Editing a nanobody against a Nocardioides DUF6578 protein

An aspartate on one of the target's strands lay in the middle of the binding site, within hydrogen-bonding reach of the binder's CDR3 loop. The target was a DUF6578 domain-containing protein from Nocardioides, possibly just one domain of it, and the binder was a 122-residue nanobody. All structures and binding changes here were computed, and none was measured.

Target sequence: MDALVWVDAYEVQCCGEPFTVGLNVTWPMSGQLNIAAFMELTGADTAASVSMAVDRHARRAEDTVDHTGTVTRIERYRCRHAQGHVVPGTVEVRPIFEADGWEPEEDGVDFVGYLVTLTDIQRAVEG

Starting nanobody: QVQLVESGGGSAQPGGSLRLSCAVSGSISGIVQLGWFRQAPGKQRELVARIFVVNGKTNYADSVKGRFTISRDNGWNTVYLQSNSLKPEDSAVYYCNVADQSGYYGISVYYWGQGTQVTVSS

Numbering runs sequentially along each chain and follows no antibody scheme. A script chose the edits, and each round was built on and compared with the working design, the best one so far.

Round 1 combined Phe52Val in CDR2 with Ile107Met in CDR3. Phe52 had rested against the target's Tyr10, Gln13 and Cys14, and Ile107 against its Ala37, Phe38 and Leu41. One would expect this variant to bind more weakly than the working design, and it was set aside. Met107 kept those hydrophobic partners, but Val52 reached only Cys14. Although the binder's Gln33 gained a hydrogen bond to the target's Gln13, losing the ring may have cost more. The paired edits left the cause uncertain.

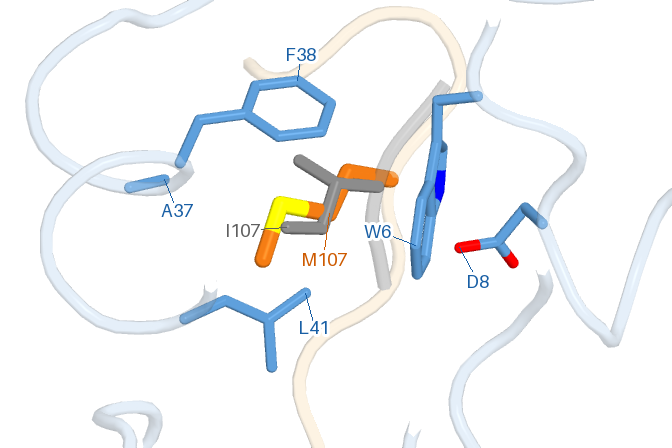
Ile107Met beside the target's Trp6, Ala37, Phe38 and Leu41, with the old side chain gray, the new one orange and target residues blue. These views use one predicted model apiece and draw its polar contacts as dashes; some don't hold up in repeat predictions, and the text doesn't count them.

Round 2 made the single CDR3 edit Tyr104Asp, where the tyrosine had only grazed the target's Asn34. Predicted affinity rose, and Asp104 entered the working design. The aspartate brushed the target's Arg60, while the binder's Tyr105 lost a hydrogen bond to the target's Asp63. Such light contact explained little, though a negative charge plausibly suited a loop carrying both Arg59 and Arg60.

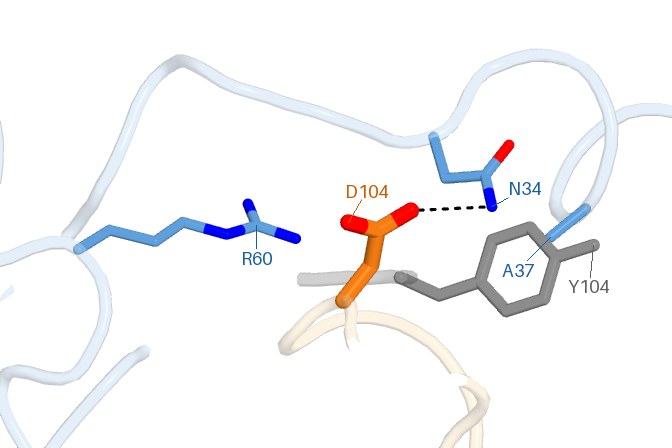
Tyr104Asp with the target's Asn34, Ala37 and Arg60.

Round 3 paired Phe52His with Tyr105Asp. Phe52 had covered the target's Tyr10, Gln13 and Cys14, and CDR3's Tyr105 now lay against its Asp55 and Arg60. The pair was a predicted loss for binding and was dropped. His52 kept Gln13 and Cys14 but missed Tyr10, Asp105 shifted to the target's Ala37, and the binder's Gln33 again bonded to Gln13. A smaller, more polar ring may have covered the patch less well, though either edit could have been responsible.

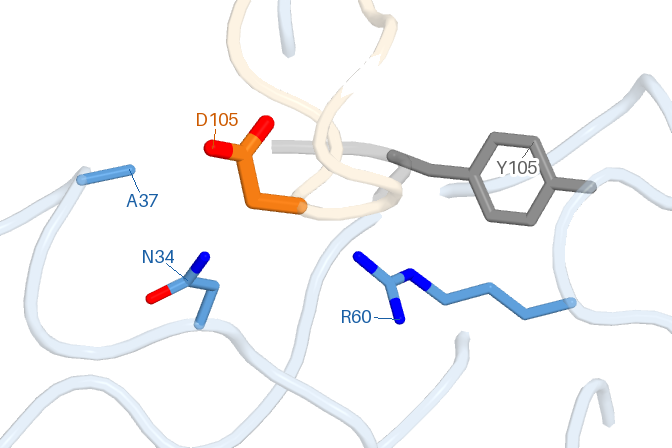
Tyr105Asp near the target's Asn34, Ala37 and Arg60, with the old binder laid onto the new pose.

Round 4 tried Asp104Tyr and Tyr110Thr, both in CDR3. Asp104 had lightly touched the target's Arg60, while Tyr110 had packed against the target's His81 and Asp110 and hydrogen-bonded to its Phe111 backbone. Modelled affinity came out lower, so neither edit stayed. Tyr104 again grazed Asn34, and Thr110 retained only Asp110. Undoing round 2 probably contributed, and the short threonine may have added to the cost.

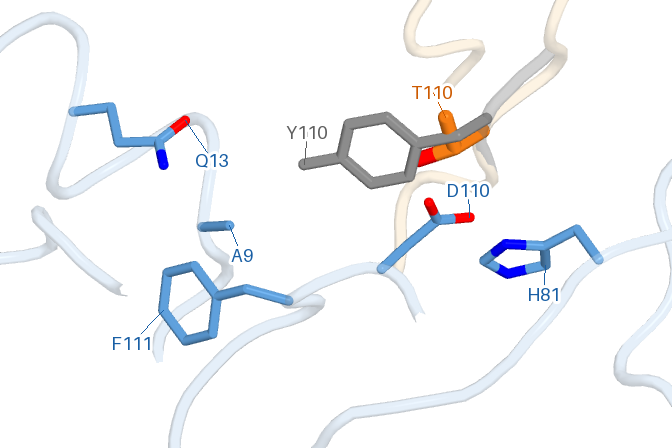
Tyr110Thr with the target's Gln13, His81, Asp110 and Phe111.

Round 5 introduced Ile107Asn and Ser108Lys. Ile107 had nestled among the target's Trp6, Ala37, Phe38 and Leu41, and neighbouring Ser108 had hydrogen-bonded to the target's Asp8 through both backbone and side chain. One would expect far weaker binding from this variant, which was discarded. It could not be placed reliably on the target, so the reasons were chemical guesses: asparagine would put a polar amide in a greasy patch, and lysine, despite its complementary charge, might be too long to replace serine.

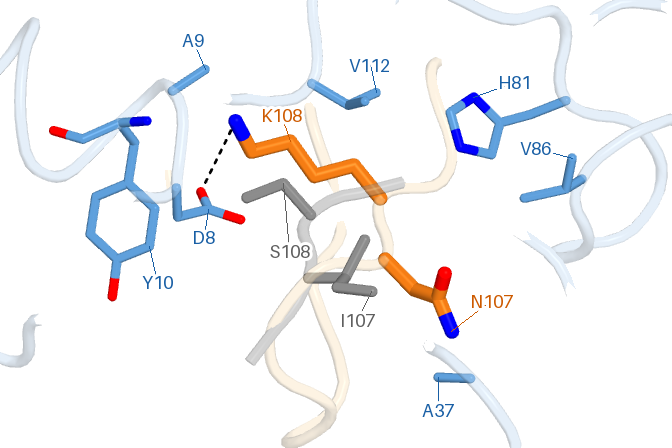
Ile107Asn and Ser108Lys with the target's Asp8, Tyr10, Ala37 and His81.

Round 6 tested Tyr110Phe alone, removing the hydroxyl from a residue that had met the target's His81, Asp110 and Phe111 backbone. Predicted affinity stayed about level, and the working design was unchanged. Phe110 kept the packing but lost the hydrogen bond, while the binder's Tyr105 gained a backbone-to-backbone bond with the target's Asn34. The hydroxyl appeared dispensable.

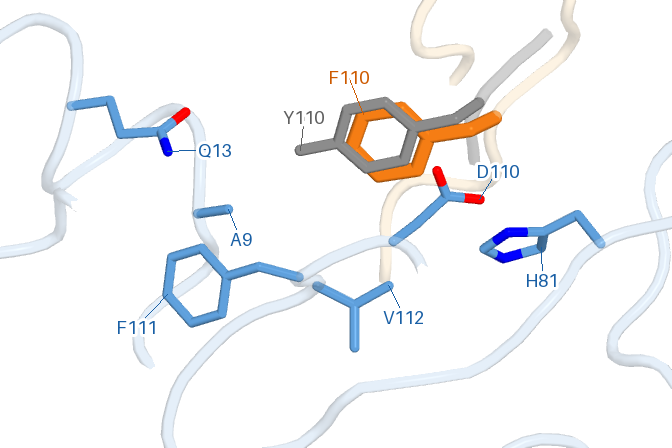
Tyr110Phe with the target's His81, Asp110, Phe111 and Val112.

Round 7 combined Val54Leu in CDR2 with Tyr111Leu in CDR3. Val54 had leaned on the target's His57, and Tyr111 on its Gln83 and Gly84. The combination was a loss for computed binding and was not kept. Leu54 still met His57, but Leu111 only skimmed its partners, which made it the likelier cause. Elsewhere, the binder's Gly103 backbone bonded to the target's Asn34 and its Asp104 settled against the target's Ala37, evidently without making up the difference.

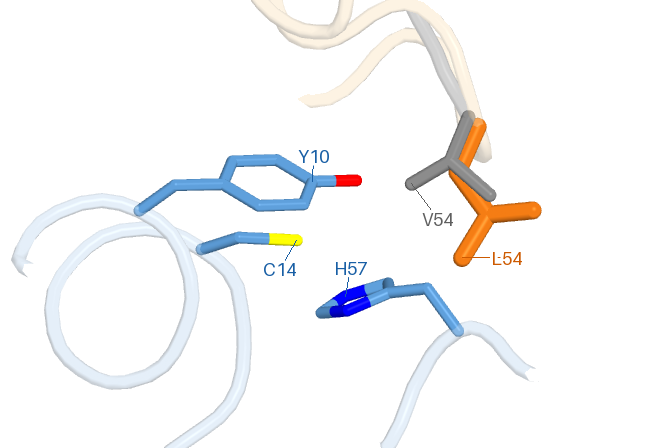
Val54Leu with the target's Tyr10, Cys14 and His57.

Round 8 made Phe52Leu alone, replacing the ring that had spanned the target's Tyr10, Gln13 and Cys14. Predicted affinity was far lower, and Phe52 stayed. Leu52 held Tyr10 and Cys14 but lost Gln13, and the binder's Arg50 came to rest on the target's Trp102. This suggested that the patch needed a flat aromatic face as well as hydrophobicity. The contacts did not explain why this variant fared worse than the one carrying the smaller valine.

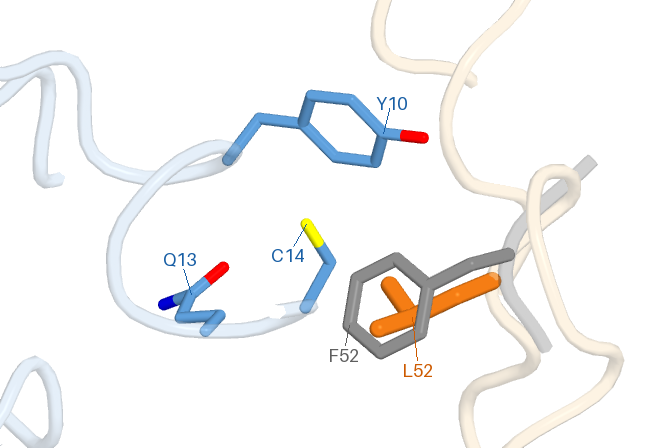
Phe52Leu with the target's Tyr10, Gln13 and Cys14.

Round 9 brought in Ser108Pro and Tyr111Pro, at the residues that had bonded to the target's Asp8 and covered its Gln83 and Gly84, respectively. One would expect this variant to bind much more weakly, and it was dropped. No dependable bound structure emerged. Proline has neither a backbone NH nor a hydroxyl to offer Asp8, and two prolines so close together may also have distorted CDR3.

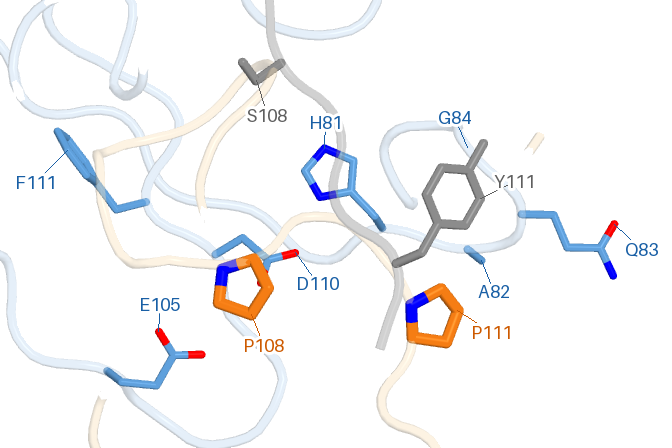
Ser108Pro and Tyr111Pro near the target's His81, Gln83, Gly84 and Asp110, with the variant laid onto the earlier design's pose.

Round 10 paired Val32Glu in CDR1 with Gln101Arg in CDR3. Val32 had packed against the target's Tyr10, and Gln101 had hydrogen-bonded to its Asp8. Modelled affinity fell sharply, and both edits were rejected. Glu32 still touched Tyr10 but put a negative charge near Asp8, while Arg101 left Asp8 for a salt bridge with the target's Glu11. The binder's Val54 also gained the target's Cys14, and its Tyr105 regained the bond to Asp63. Repulsion and lost bonding at Asp8 plausibly outweighed these additions.

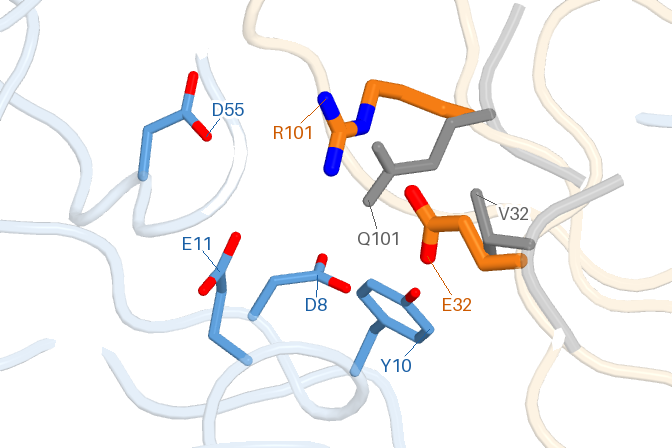
Gln101Arg and Val32Glu with the target's Asp8, Tyr10, Glu11 and Asp55.

Round 11 combined Ser102Arg with Tyr110Phe. CDR3's Ser102 had made no lasting contact, while Tyr110 had met the target's His81, Asp110 and Phe111 backbone. The pair was roughly binding-neutral in the prediction and was not adopted. Arg102 just reached the target's Ala37, and Phe110 again kept the packing without the hydrogen bond. Together with round 6, this suggested that the arginine made little difference.

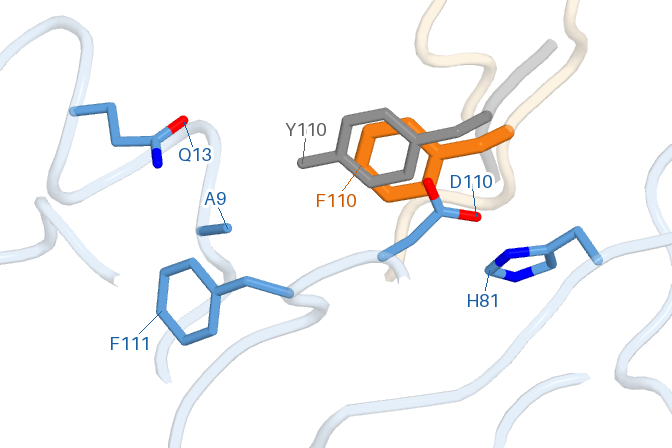
Tyr110Phe with the target's Ala9, His81, Asp110 and Phe111.

Round 12 tried Asp104Tyr with Ser108Glu. Asp104 had sat at the edge of the target's Arg60, and Ser108 had bonded to its Asp8. Computed affinity was much lower, and the variant was discarded. Its position on the target was too uncertain to read contacts from. The starting design had accommodated Tyr104, so the glutamate was the stronger suspect, since it would set one carboxylate against another at Asp8.

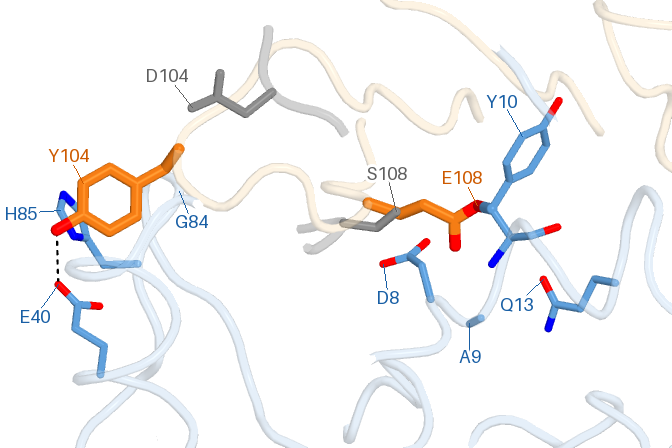
Ser108Glu and Asp104Tyr with the target's Asp8, Tyr10, Gln13 and Glu40.

Round 13 tested Tyr111Leu alone, at the ring lying over the target's Gln83 and Gly84. One would expect weaker binding than the working design's, so Tyr111 remained. Leu111 again made only glancing contact, although the binder's Tyr110 picked up the target's Val112. A flat ring probably fitted the backbone exposed at a glycine better than a branched chain did. This edit could thus account for round 7, leaving the effect of Val54Leu unresolved.

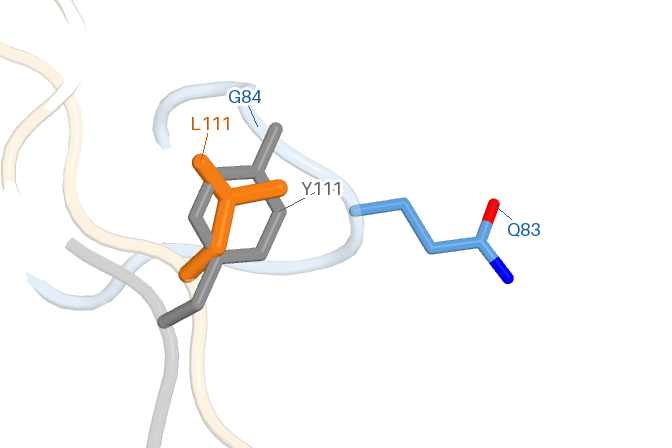
Tyr111Leu with the target's Gln83 and Gly84.

Round 14 made Phe52Glu, again at the ring on the target's Tyr10, Gln13 and Cys14. Predicted affinity fell steeply, and the edit was dropped. The model found no convincing way to dock the variant. Glutamate presumably gave up the aromatic packing while bringing a charge to an uncharged patch.

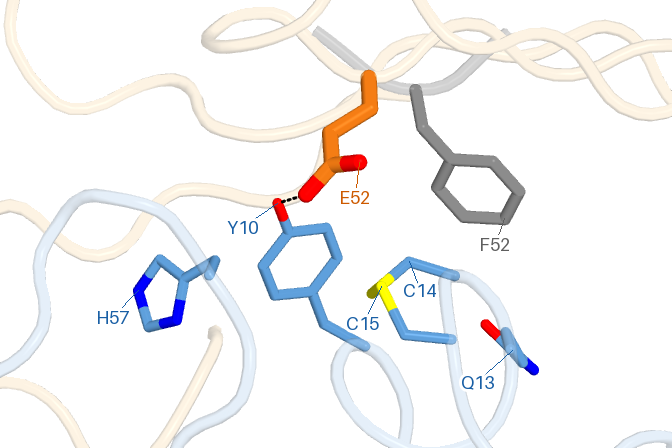
Phe52Glu with the target's Tyr10, Gln13, Cys14 and His57.

Round 15 combined Gln33Met in CDR1 with Tyr105Asn. Gln33 had only brushed the target's Gln13, and Tyr105 had rested on its Asp55 and Arg60. The pair was a predicted gain for binding, and both edits joined the working design. Met33 made no consistent contact, Asn105 lay against the target's Asn34 and Ala37, and the binder's Arg50 packed on the target's Trp102. A compact, neutral amide may have let CDR3 settle better, but neither edit was tested alone.

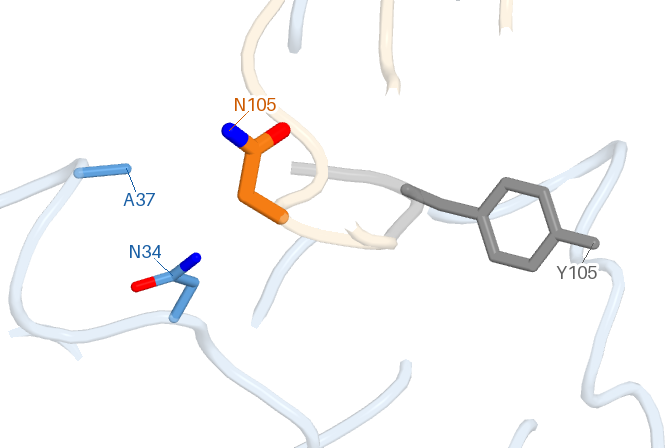
Tyr105Asn near the target's Asn34 and Ala37, with the old binder laid onto the new pose.

Round 16 paired Ala99Gly in CDR3 with Tyr110Phe. Ala99 had had no regular target partner, while Tyr110 still met the target's His81, Asp110 and Phe111 backbone. Modelled affinity was higher, and both edits were carried forward. Gly99 made no steady contact either, and Phe110 kept only Asp110. The binder's Met33 now packed on the target's Tyr10, and its Arg45 backbone bonded to the target's Asp107. Meanwhile the binder's Arg50 stopped packing on Gln13 and Trp102, and its Asp104 lost a salt bridge with Arg59. Since Tyr110Phe had been neutral earlier, the glycine may have helped by letting the loop readjust, but it was never isolated and the contacts gave no clear explanation.

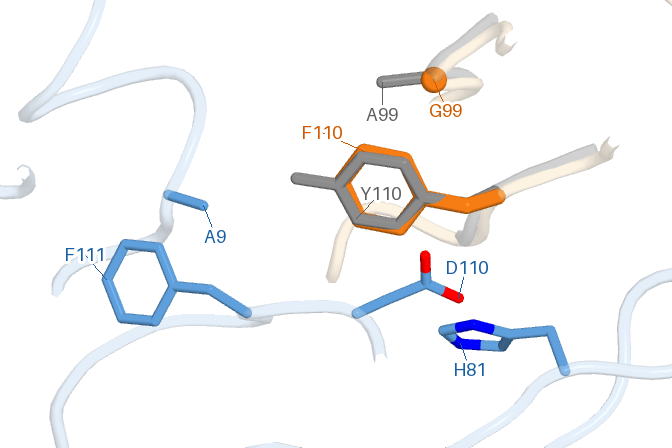
Tyr110Phe and Ala99Gly with the target's Ala9, His81, Asp110 and Phe111.

That variant was the best overall. It carried Gln33Met, Ala99Gly, Tyr104Asp, Tyr105Asn and Tyr110Phe, had a confidently modelled interface, and was predicted to bind far better than the start.

Final nanobody: QVQLVESGGGSAQPGGSLRLSCAVSGSISGIVMLGWFRQAPGKQRELVARIFVVNGKTNYADSVKGRFTISRDNGWNTVYLQSNSLKPEDSAVYYCNVGDQSGDNGISVFYWGQGTQVTVSS

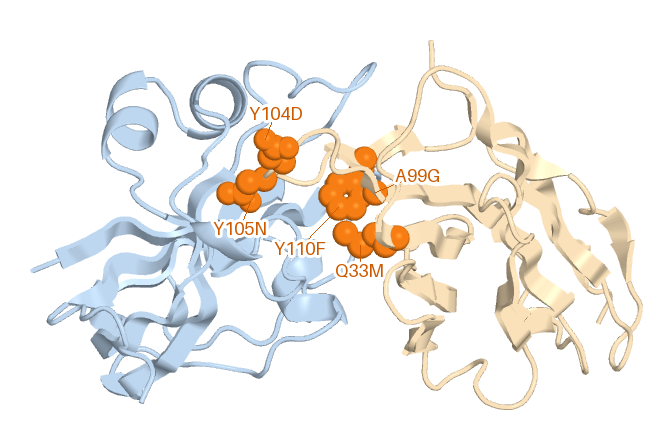
The whole final complex, with the target pale blue, the binder pale orange and the side chains that differ from the start as orange spheres.

For this target, the predictions favored keeping the central contacts and adjusting the residues around them. The clearest preferences were for the binder's Phe52 on the target's Tyr10, Gln13 and Cys14, and its Tyr111 over Gln83 and Gly84. Paired edits also pointed to a small hydrogen-bond donor, Ser108, at the target's Asp8, supported by Gln101, and to a hydrophobic residue such as Ile107 against Trp6, Ala37, Phe38 and Leu41. At binder position 110, either tyrosine or phenylalanine served. The binder's framework residues Phe37, Gln39 and Trp112 kept their hold on the target's Glu105, Asp107 and Asp110, respectively, but were never varied.

Around that core, the predictions favored aspartate over tyrosine at binder position 104, Met33 together with Asn105, and Gly99 together with Phe110. They argued against replacing the rings at binder positions 52 and 111 and, less directly, against long side chains or proline at 108, a polar residue at 107, and negative charge near the target's Asp8.